# Fitting a nanobody to an archaeal DNA-binding protein

This site on an archaeal DNA-binding protein mixes exposed aromatic rings with flexible, positively charged side chains and small polar groups. A binder has to cover the greasy surfaces while offering new partners to the polar atoms it cuts off from water.

Target sequence: MAEFIPISQVKKMRSGINAKAEVKSKGDPRTVNLKNGGTVDVCDAVIADGETEDDQMKLTLWGDDIKAVNVGDVVVITNGYTNEFKGEVSLTKGKFGQMEVNPQ

Starting nanobody: EVQLVESGGGLVQPGRSLTLSCAASGFTFSNYMMGWYRQAPGKQRELVAAINSQQIYYADSVKGRFTISRDNAKNSIYLQMNSLRPEDTALYYCARIDDNEYIDLNVWGQGTQVTVSS

Modelled complex:
């Protein structure tokens, strides 16, 4: 049985995160310059698994994942990680994780 | 301040074993993916093994010979390297792994040299 960690607990974790949540909002993509040249797009979304503010958090989408995820979708992340930037914790799929959109 | 201090490197003959250690400080150790990278002369730094609460990863070149472990009480990870080969010669780095595909935000140790030579 796959066990999902509640969003309220995901905020306190850094790696090895299995989570399921609904996309509540999706911000505008922005472009980030890479140190080795080239660019990548990044987009911040808000996901939730409950009704309270503690049940929601930021999801950071990179590259092709941006177009794959829409408001109202259910996302499942396996072996994801969180990062903190300017005091905000965000969940990300990462290179060792996977993201599924609207899984059956 | 985040610090990662490797130890246990040295000169060994092919077929022998070494254990590398990495002591970590300055962060909540148990929350992070940790790993070992290596860089041979003239080559890119490559991931050797990584460990978090969900999985352990090994590069194909070391599977069955190397074992990564962690001790959260001691804020440490280890790499048991068995059946060492000359191609394992490299500077081995402990890393706190940030799993971003596009931006390298890993925190690195200073490295410990492993030389496998007859």
């Amino acid at each position: 049985m796959a066990e999902f960690i509640p969003i309220s607990q995901v905020k306190k974790m850094r790696s090895g995160i299995n989570a399921k949540a609904e996309v509540k909002s999706k911000g505008d993509p922005r472009t980030v310059n890479l140190k080795n040249g080239g660019t990548v797009d990044v987009c911040d979304a808000v996901i939730a698994d409950g009704e309270t503010e503690d049940d929601q958090m930021k999801l950071t989408l990179w590259g092709d994942d941006i177009k794959a995820v829409n408001v109202g979708d259910v996302v499942v992340i396996t072996n994801g990680y969180t990062n903190e930037f300017k005091g905000e914790v965000s969940l990300t799929k990462g290179k060792f994780g996977q993201m599924e959109v609207n899984p059956q | 301040e985040v610090q990662l201090v490797e130890s246990g490197g040295g000169l060994v003959q092919p077929g022998r074993s070494l254990t590398l250690s990495c002591a970590a400080s300055g962060f909540t150790f148990s929350n992070y993916m940790m790993g070992w990278y290596r860089q041979a002369p003239g080559k890119q730094r490559e991931l050797v093994a990584a460990i978090n609460s969900q999985q352990i990863y090994y590069a194909d070149s070391v599977k069955g010979r190397f074992t990564i472990s962690r001790d959260n009480a001691k804020n440490s990870i280890y790499l048991q390297m068995n059946s060492l080969r000359p191609e394992d010669t490299a500077l081995y780095y402990c890393a706190r792994i940030d799993d971003n595909e596009y931006i390298d935000l890993n925190v690195w140790g200073q490295g410990t040299q492993v030389t496998v030579s007859s």

All structures and outcomes here are predictions, with no measured affinities behind them. Residues are numbered sequentially along each chain, without an antibody numbering scheme. Every swap is in one of the nanobody's binding loops (CDR1, CDR2 and CDR3), and each mutant is built on the best design so far and compared with it.

## CDR3 and CDR1 against the target's loops

Asp99Glu, in CDR3, comes out far ahead of the starting design in the prediction. The start cannot be placed reliably on the target. In the mutant, Glu99 hydrogen-bonds to target Ser15, rests against Tyr81 and forms a backbone-to-backbone hydrogen bond with Lys95. Glutamate has the same charge as aspartate and is one methylene longer, so reach is the likely advantage. The swap is kept.

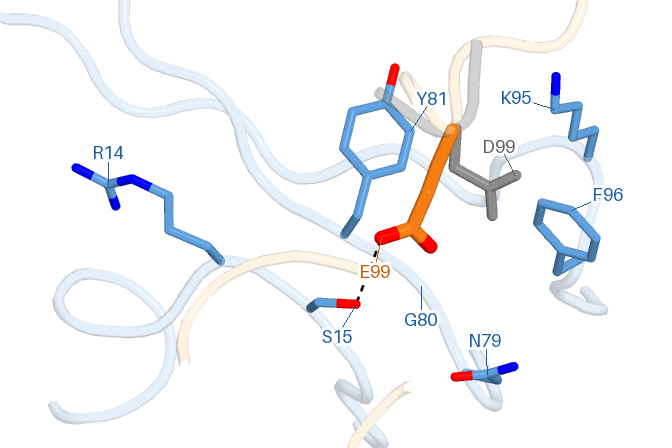
Asp99Glu, with the old side chain in gray, the new one in orange and target residues, including Ser15, Tyr81 and Lys95, in blue. Here and below, any dashes link polar atoms that lie close in one sampled model; only those that persist from model to model count as bonds in the text.

With Asn31Leu + Ile97Val, the design comes out ahead, and both swaps carry forward. In CDR1, Leu31 lies against target Arg14 as asparagine did and adds a hydrogen bond between its backbone and that of Ser15. In CDR3, Val97 keeps the contact with target Phe96. Binder Tyr32 now also meets target Arg14, and binder Glu99 reaches target Phe96. The loops may be settling more snugly, though neither swap can be credited alone.

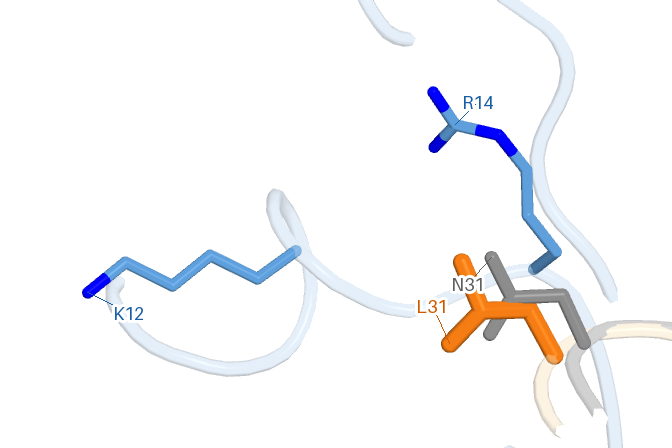
Asn31Leu beside target Lys12 and Arg14.

## CDR2 and its neighbours

Met33Leu + Asn52Tyr falls far behind in the prediction and is dropped. Leu33 still touches target Phe96, as methionine did. In CDR2, however, Asn52's hydrogen bonds to target Ser15 and Asn79 give way to a tyrosine that simply leans on Ser15. Binder Leu31 and Tyr32 lose target Arg14, and Leu31's backbone bond goes too. A bulky ring in a small polar space could be pushing CDR1 away, although Leu33 may contribute.

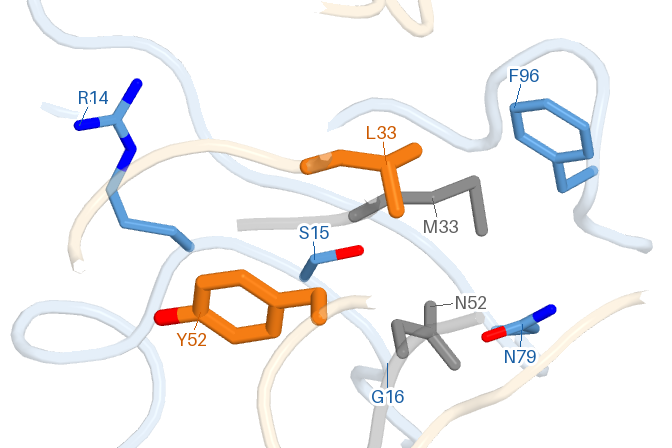
Met33Leu + Asn52Tyr with target Arg14, Ser15, Asn79 and Phe96.

The CDR2 mutant Gln54Ile + Gln55Asp comes out ahead and becomes the best design so far. Gln54 sat against target Gly16 and hydrogen-bonded to Asn18, whereas Ile54 covers Gly16 and Asn79. Gln55 both packed against and hydrogen-bonded to target Asn79, which Asp55 only grazes. The design thus improves while giving up hydrogen bonds. Exposed bonds from flexible side chains are often worth little because water competes for them, and nonpolar cover may be worth more here.

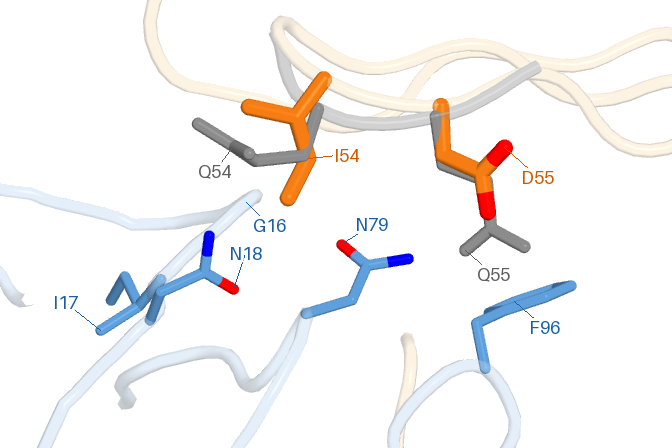
Gln54Ile + Gln55Asp with target Gly16, Asn18 and Asn79.

## Around the target's aromatic residues

Asp55Ile + Tyr102Asn lands far behind in the prediction. Ile55 makes fuller contact with target Asn79, and Asn102, in CDR3, still meets target Val40 and Trp62, so the list of partners does not explain the loss. A small amide is plausibly a poor substitute for a ring on these hydrophobic residues, but the effect of Ile55 cannot be separated out.

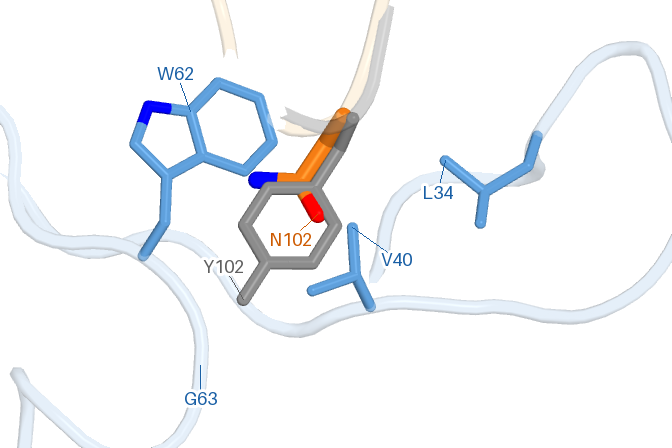
Tyr102Asn with target Leu34, Val40 and Trp62.

Tyr102Phe comes out about level, so tyrosine stays. Phenylalanine sits against the same target residues, Val40 and Trp62. Because this swap removes only the hydroxyl, it suggests that the hydroxyl adds little.

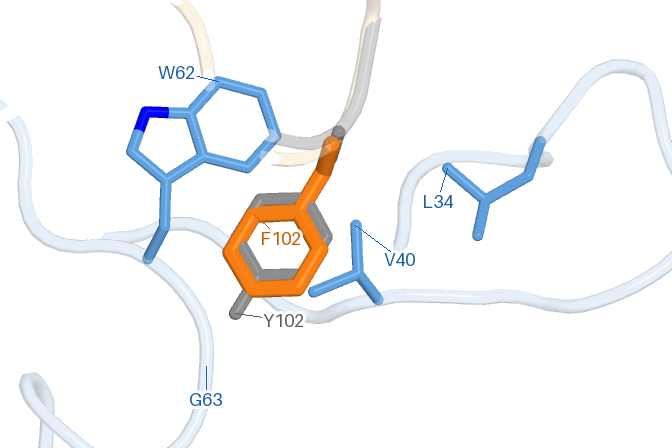
Tyr102Phe beside target Val40, Trp62 and Gly63.

The prediction puts Tyr102Val far behind. Valine touches target Val40 and Trp62 and even adds Leu34, but the neighbouring binder residue, Ile103, loses its contact with Trp62. Set beside the phenylalanine result, this suggests that being hydrophobic is not enough at position 102. A broad, flat ring probably covers the patch better and helps hold the loop in place.

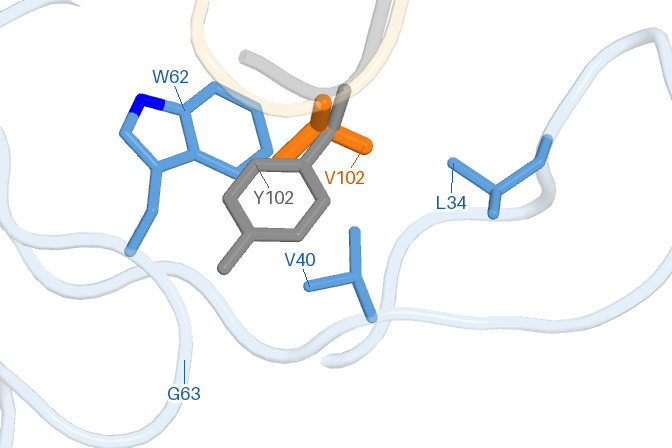
Tyr102Val with target Leu34, Val40 and Trp62.

Glu99Met comes out far behind, with no dependable binding arrangement in the model. Glutamate supplied a hydrogen bond to target Ser15, packing against Tyr81 and Phe96, and a backbone link to Lys95. Methionine has comparable length but no carboxylate, while the original aspartate has the carboxylate on a shorter arm. Position 99 appears to need both features.

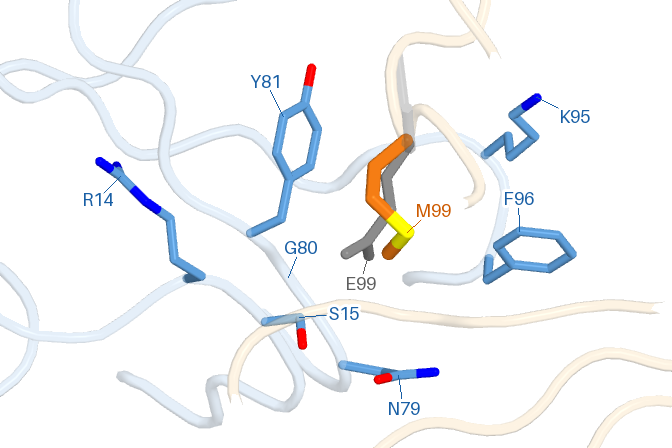
Glu99Met among target Ser15, Tyr81, Lys95 and Phe96.

For Glu101Asp + Ile103Leu, the prediction is roughly a tie, and neither CDR3 swap is adopted. Asp101 lies against target Lys95 as glutamate did, and Leu103 takes over the contact with target Trp62. Each swap preserves the side chain's chemistry. The length of the acid, so important at position 99, seems to matter much less at 101.

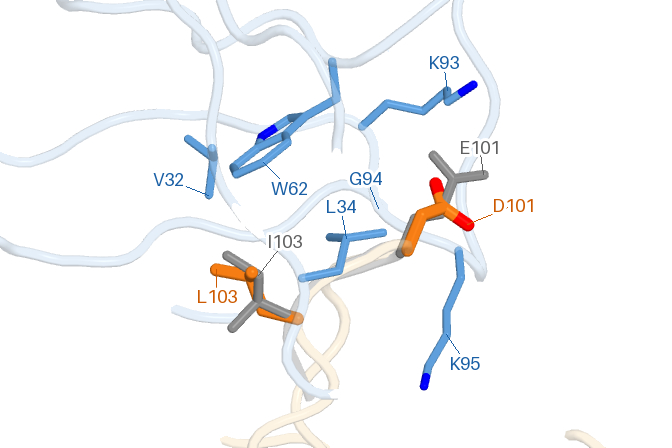
Glu101Asp + Ile103Leu with target Leu34, Trp62 and Lys95.

## Across the site, from target Arg14 to Trp62

Tyr32Leu + Asp55Ser comes out far behind the best design so far. Leu32 still touches target Arg14, and Ser55 gains a hydrogen bond to target Asn79, so the contacts offer no clear cause. One possibility is that tyrosine's ring interacts with the charged end of arginine in a way leucine cannot, but this paired change does not establish it.

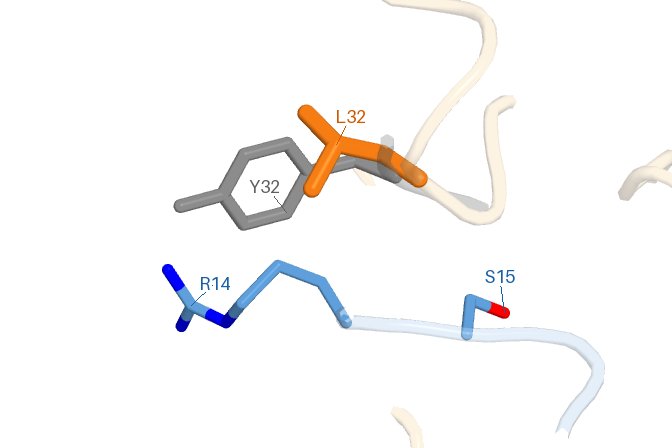
Tyr32Leu beside target Arg14 and Ser15.

Ile103Tyr leaves the prediction essentially unchanged, and isoleucine is retained. Tyrosine rests on target Trp62, as isoleucine and leucine do. Position 103 seems to accept sizeable side chains of quite different shapes that offer some nonpolar surface.

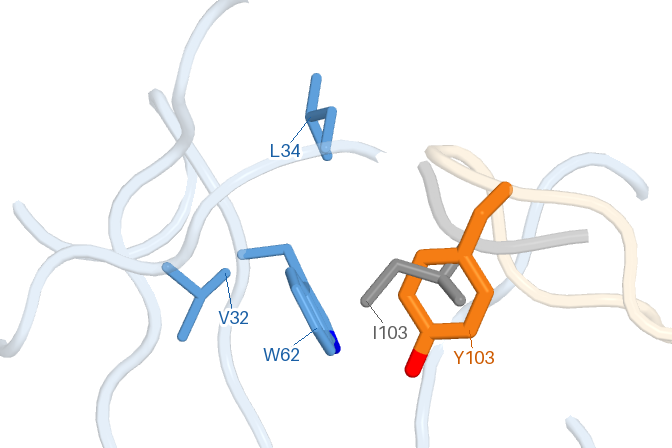
Ile103Tyr with target Val32, Leu34 and Trp62.

The mutant Asn52Glu + Tyr102Trp ends up far behind and cannot be positioned on the target with confidence. There are therefore no new contacts to compare with Asn52's hydrogen bonds to target Ser15 and Asn79, or with Tyr102's packing against target Val40 and Trp62. Glutamate adds length and charge, and tryptophan adds bulk. Either could disrupt the fit, so tryptophan alone remains untested.

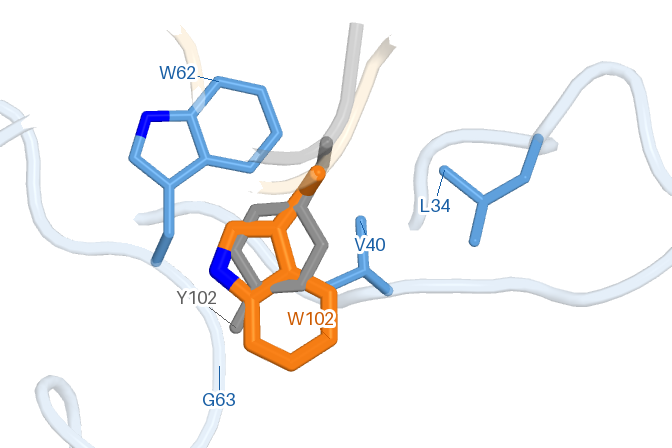
Tyr102Trp with target Leu34, Val40 and Trp62.

## The surface around target Ser15 and Gly16

Ile54Gly comes out behind in the prediction. Without a side chain, position 54 leaves target Gly16 and Asn79 and finds no lasting partner. Binder Asp55 picks up a hydrogen bond to target Asn79, but that does not make up the difference. The isoleucine's packing appears useful, and glycine may also loosen the loop.

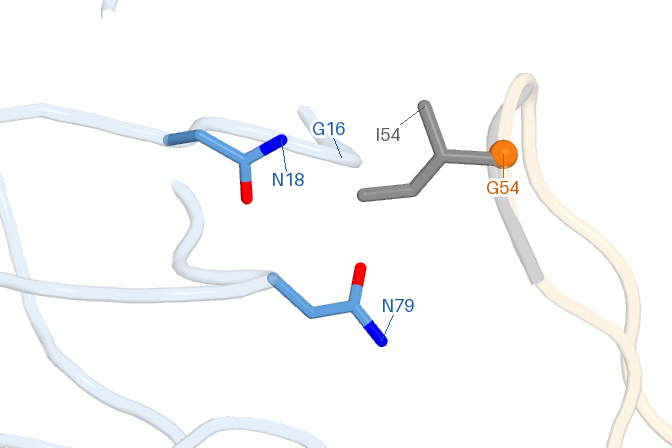
Ile54Gly with target Gly16, Asn18 and Asn79.

With Leu31Asp + Val97Leu, the design falls behind. Asp31 stays against target Arg14 but shows no salt bridge to it, and the backbone bond to Ser15 disappears. Leu97 keeps target Phe96, which binder Ala50 now touches too, while binder Asp98 loses a backbone hydrogen bond to target Lys95. Either swap could be responsible, perhaps by shifting a loop's backbone. Placing opposite charges side by side does not guarantee a gain.

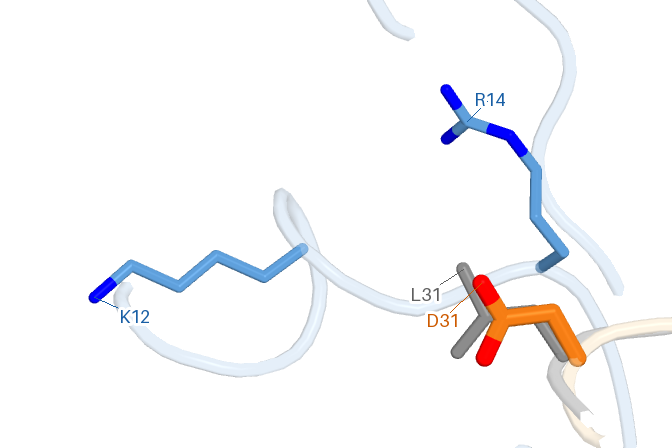
Leu31Asp beside target Lys12 and Arg14.

Ile54Leu runs about even in the prediction, so Ile54 remains. Leucine covers target Gly16 and Asn79 just as its isomer does. Together with the glycine mutant, this suggests that nonpolar bulk counts here more than the position of the branch.

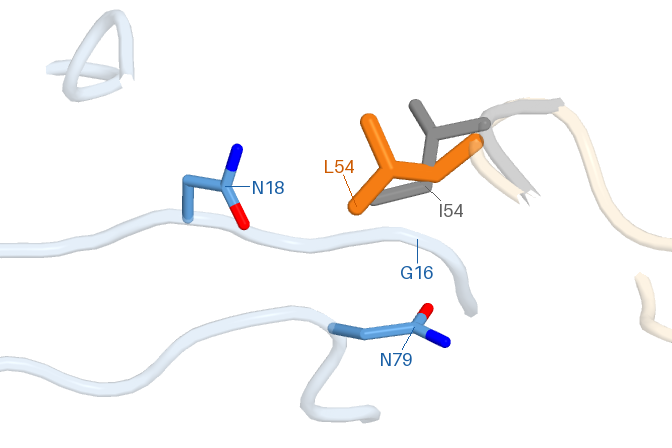
Ile54Leu with target Gly16, Asn18 and Asn79.

Asn52His + Asp55Thr comes out far behind. His52 touches target Ser15 but lacks asparagine's hydrogen bonds to Ser15 and Asn79. Thr55 packs against and hydrogen-bonds to target Asn79, while binder Ile54 loses that residue and binder Leu31 loses its backbone bond to target Ser15. The pattern resembles the Tyr52 mutant and points to a space too tight for larger residues, although position 52 is never changed alone.

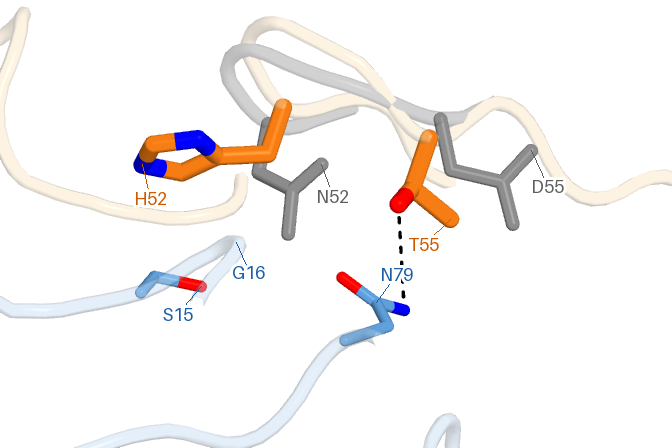
Asn52His + Asp55Thr with target Ser15, Gly16 and Asn79.

The prediction places Leu31Asn + Ser53Asp behind. Asn31 keeps target Arg14 but loses the backbone bond to Ser15. In CDR2, Ser53 only brushed target Ser15 and Gly16, and Asp53 makes no consistent contact. Position 31 forms its backbone bond with neither asparagine nor aspartate, so leucine may help position the main chain. The new charge at 53 could carry its own cost.

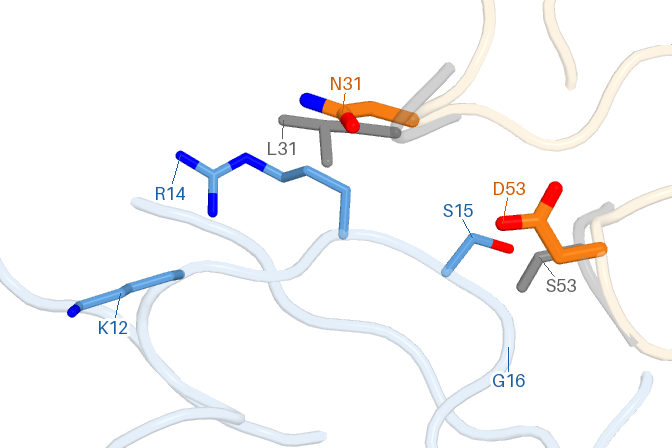
Leu31Asn + Ser53Asp with target Arg14, Ser15 and Gly16.

## The interface as a whole

The best design overall carries Asn31Leu + Gln54Ile + Gln55Asp + Ile97Val + Asp99Glu. It comes out far ahead of the start in the prediction, with a confidently modelled interface.

Its sequence: EVQLVESGGGLVQPGRSLTLSCAASGFTFSLYMMGWYRQAPGKQRELVAAINSIDIYYADSVKGRFTISRDNAKNSIYLQMNSLRPEDTALYYCARVDENEYIDLNVWGQGTQVTVSS

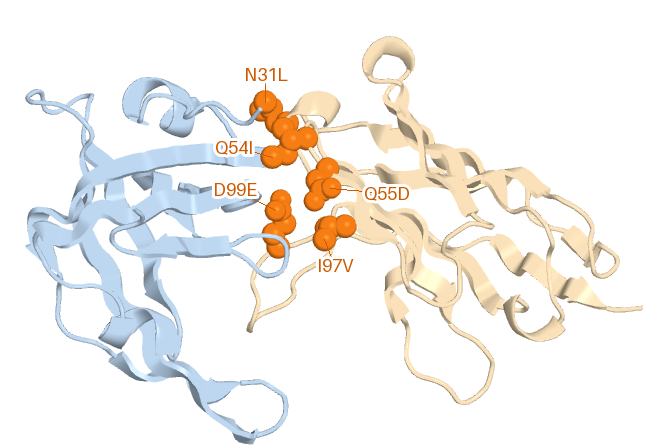
The whole final complex, with the target in pale blue, the binder in pale orange and the side chains that differ from the start as orange spheres.

The predictions most clearly favor glutamate at binder position 99, reaching target Ser15, and tyrosine or phenylalanine at 102, over target Val40 and Trp62. They also favor isoleucine or leucine at 54, against target Gly16 and Asn79. Paired swaps give less direct support to asparagine at 52, bridging target Ser15 and Asn79, and to leucine at 31 and tyrosine at 32, along target Arg14.

Around these positions, binder Met33, Tyr57, Val97 and the framework residue Leu47 gather on target Phe96. Binder Asn100 meets target Trp62 and hydrogen-bonds to Tyr81, and binder Asp104 forms a salt bridge with target Lys95. None of these is tested on its own. There appears to be latitude at 101 for either acid, and at 103 for isoleucine, leucine or tyrosine.

The predictions argue against shortening or neutralizing the acid at 99, removing the ring at 102 and stripping the side chain from 54. More tentatively, they disfavor larger residues at 52 and small polar ones at 31. An extra hydrogen bond from position 55 rescues none of the mutants that gain it, so the favored design keeps the polar network around target Ser15 intact and surrounds it with well-fitted nonpolar and aromatic side chains.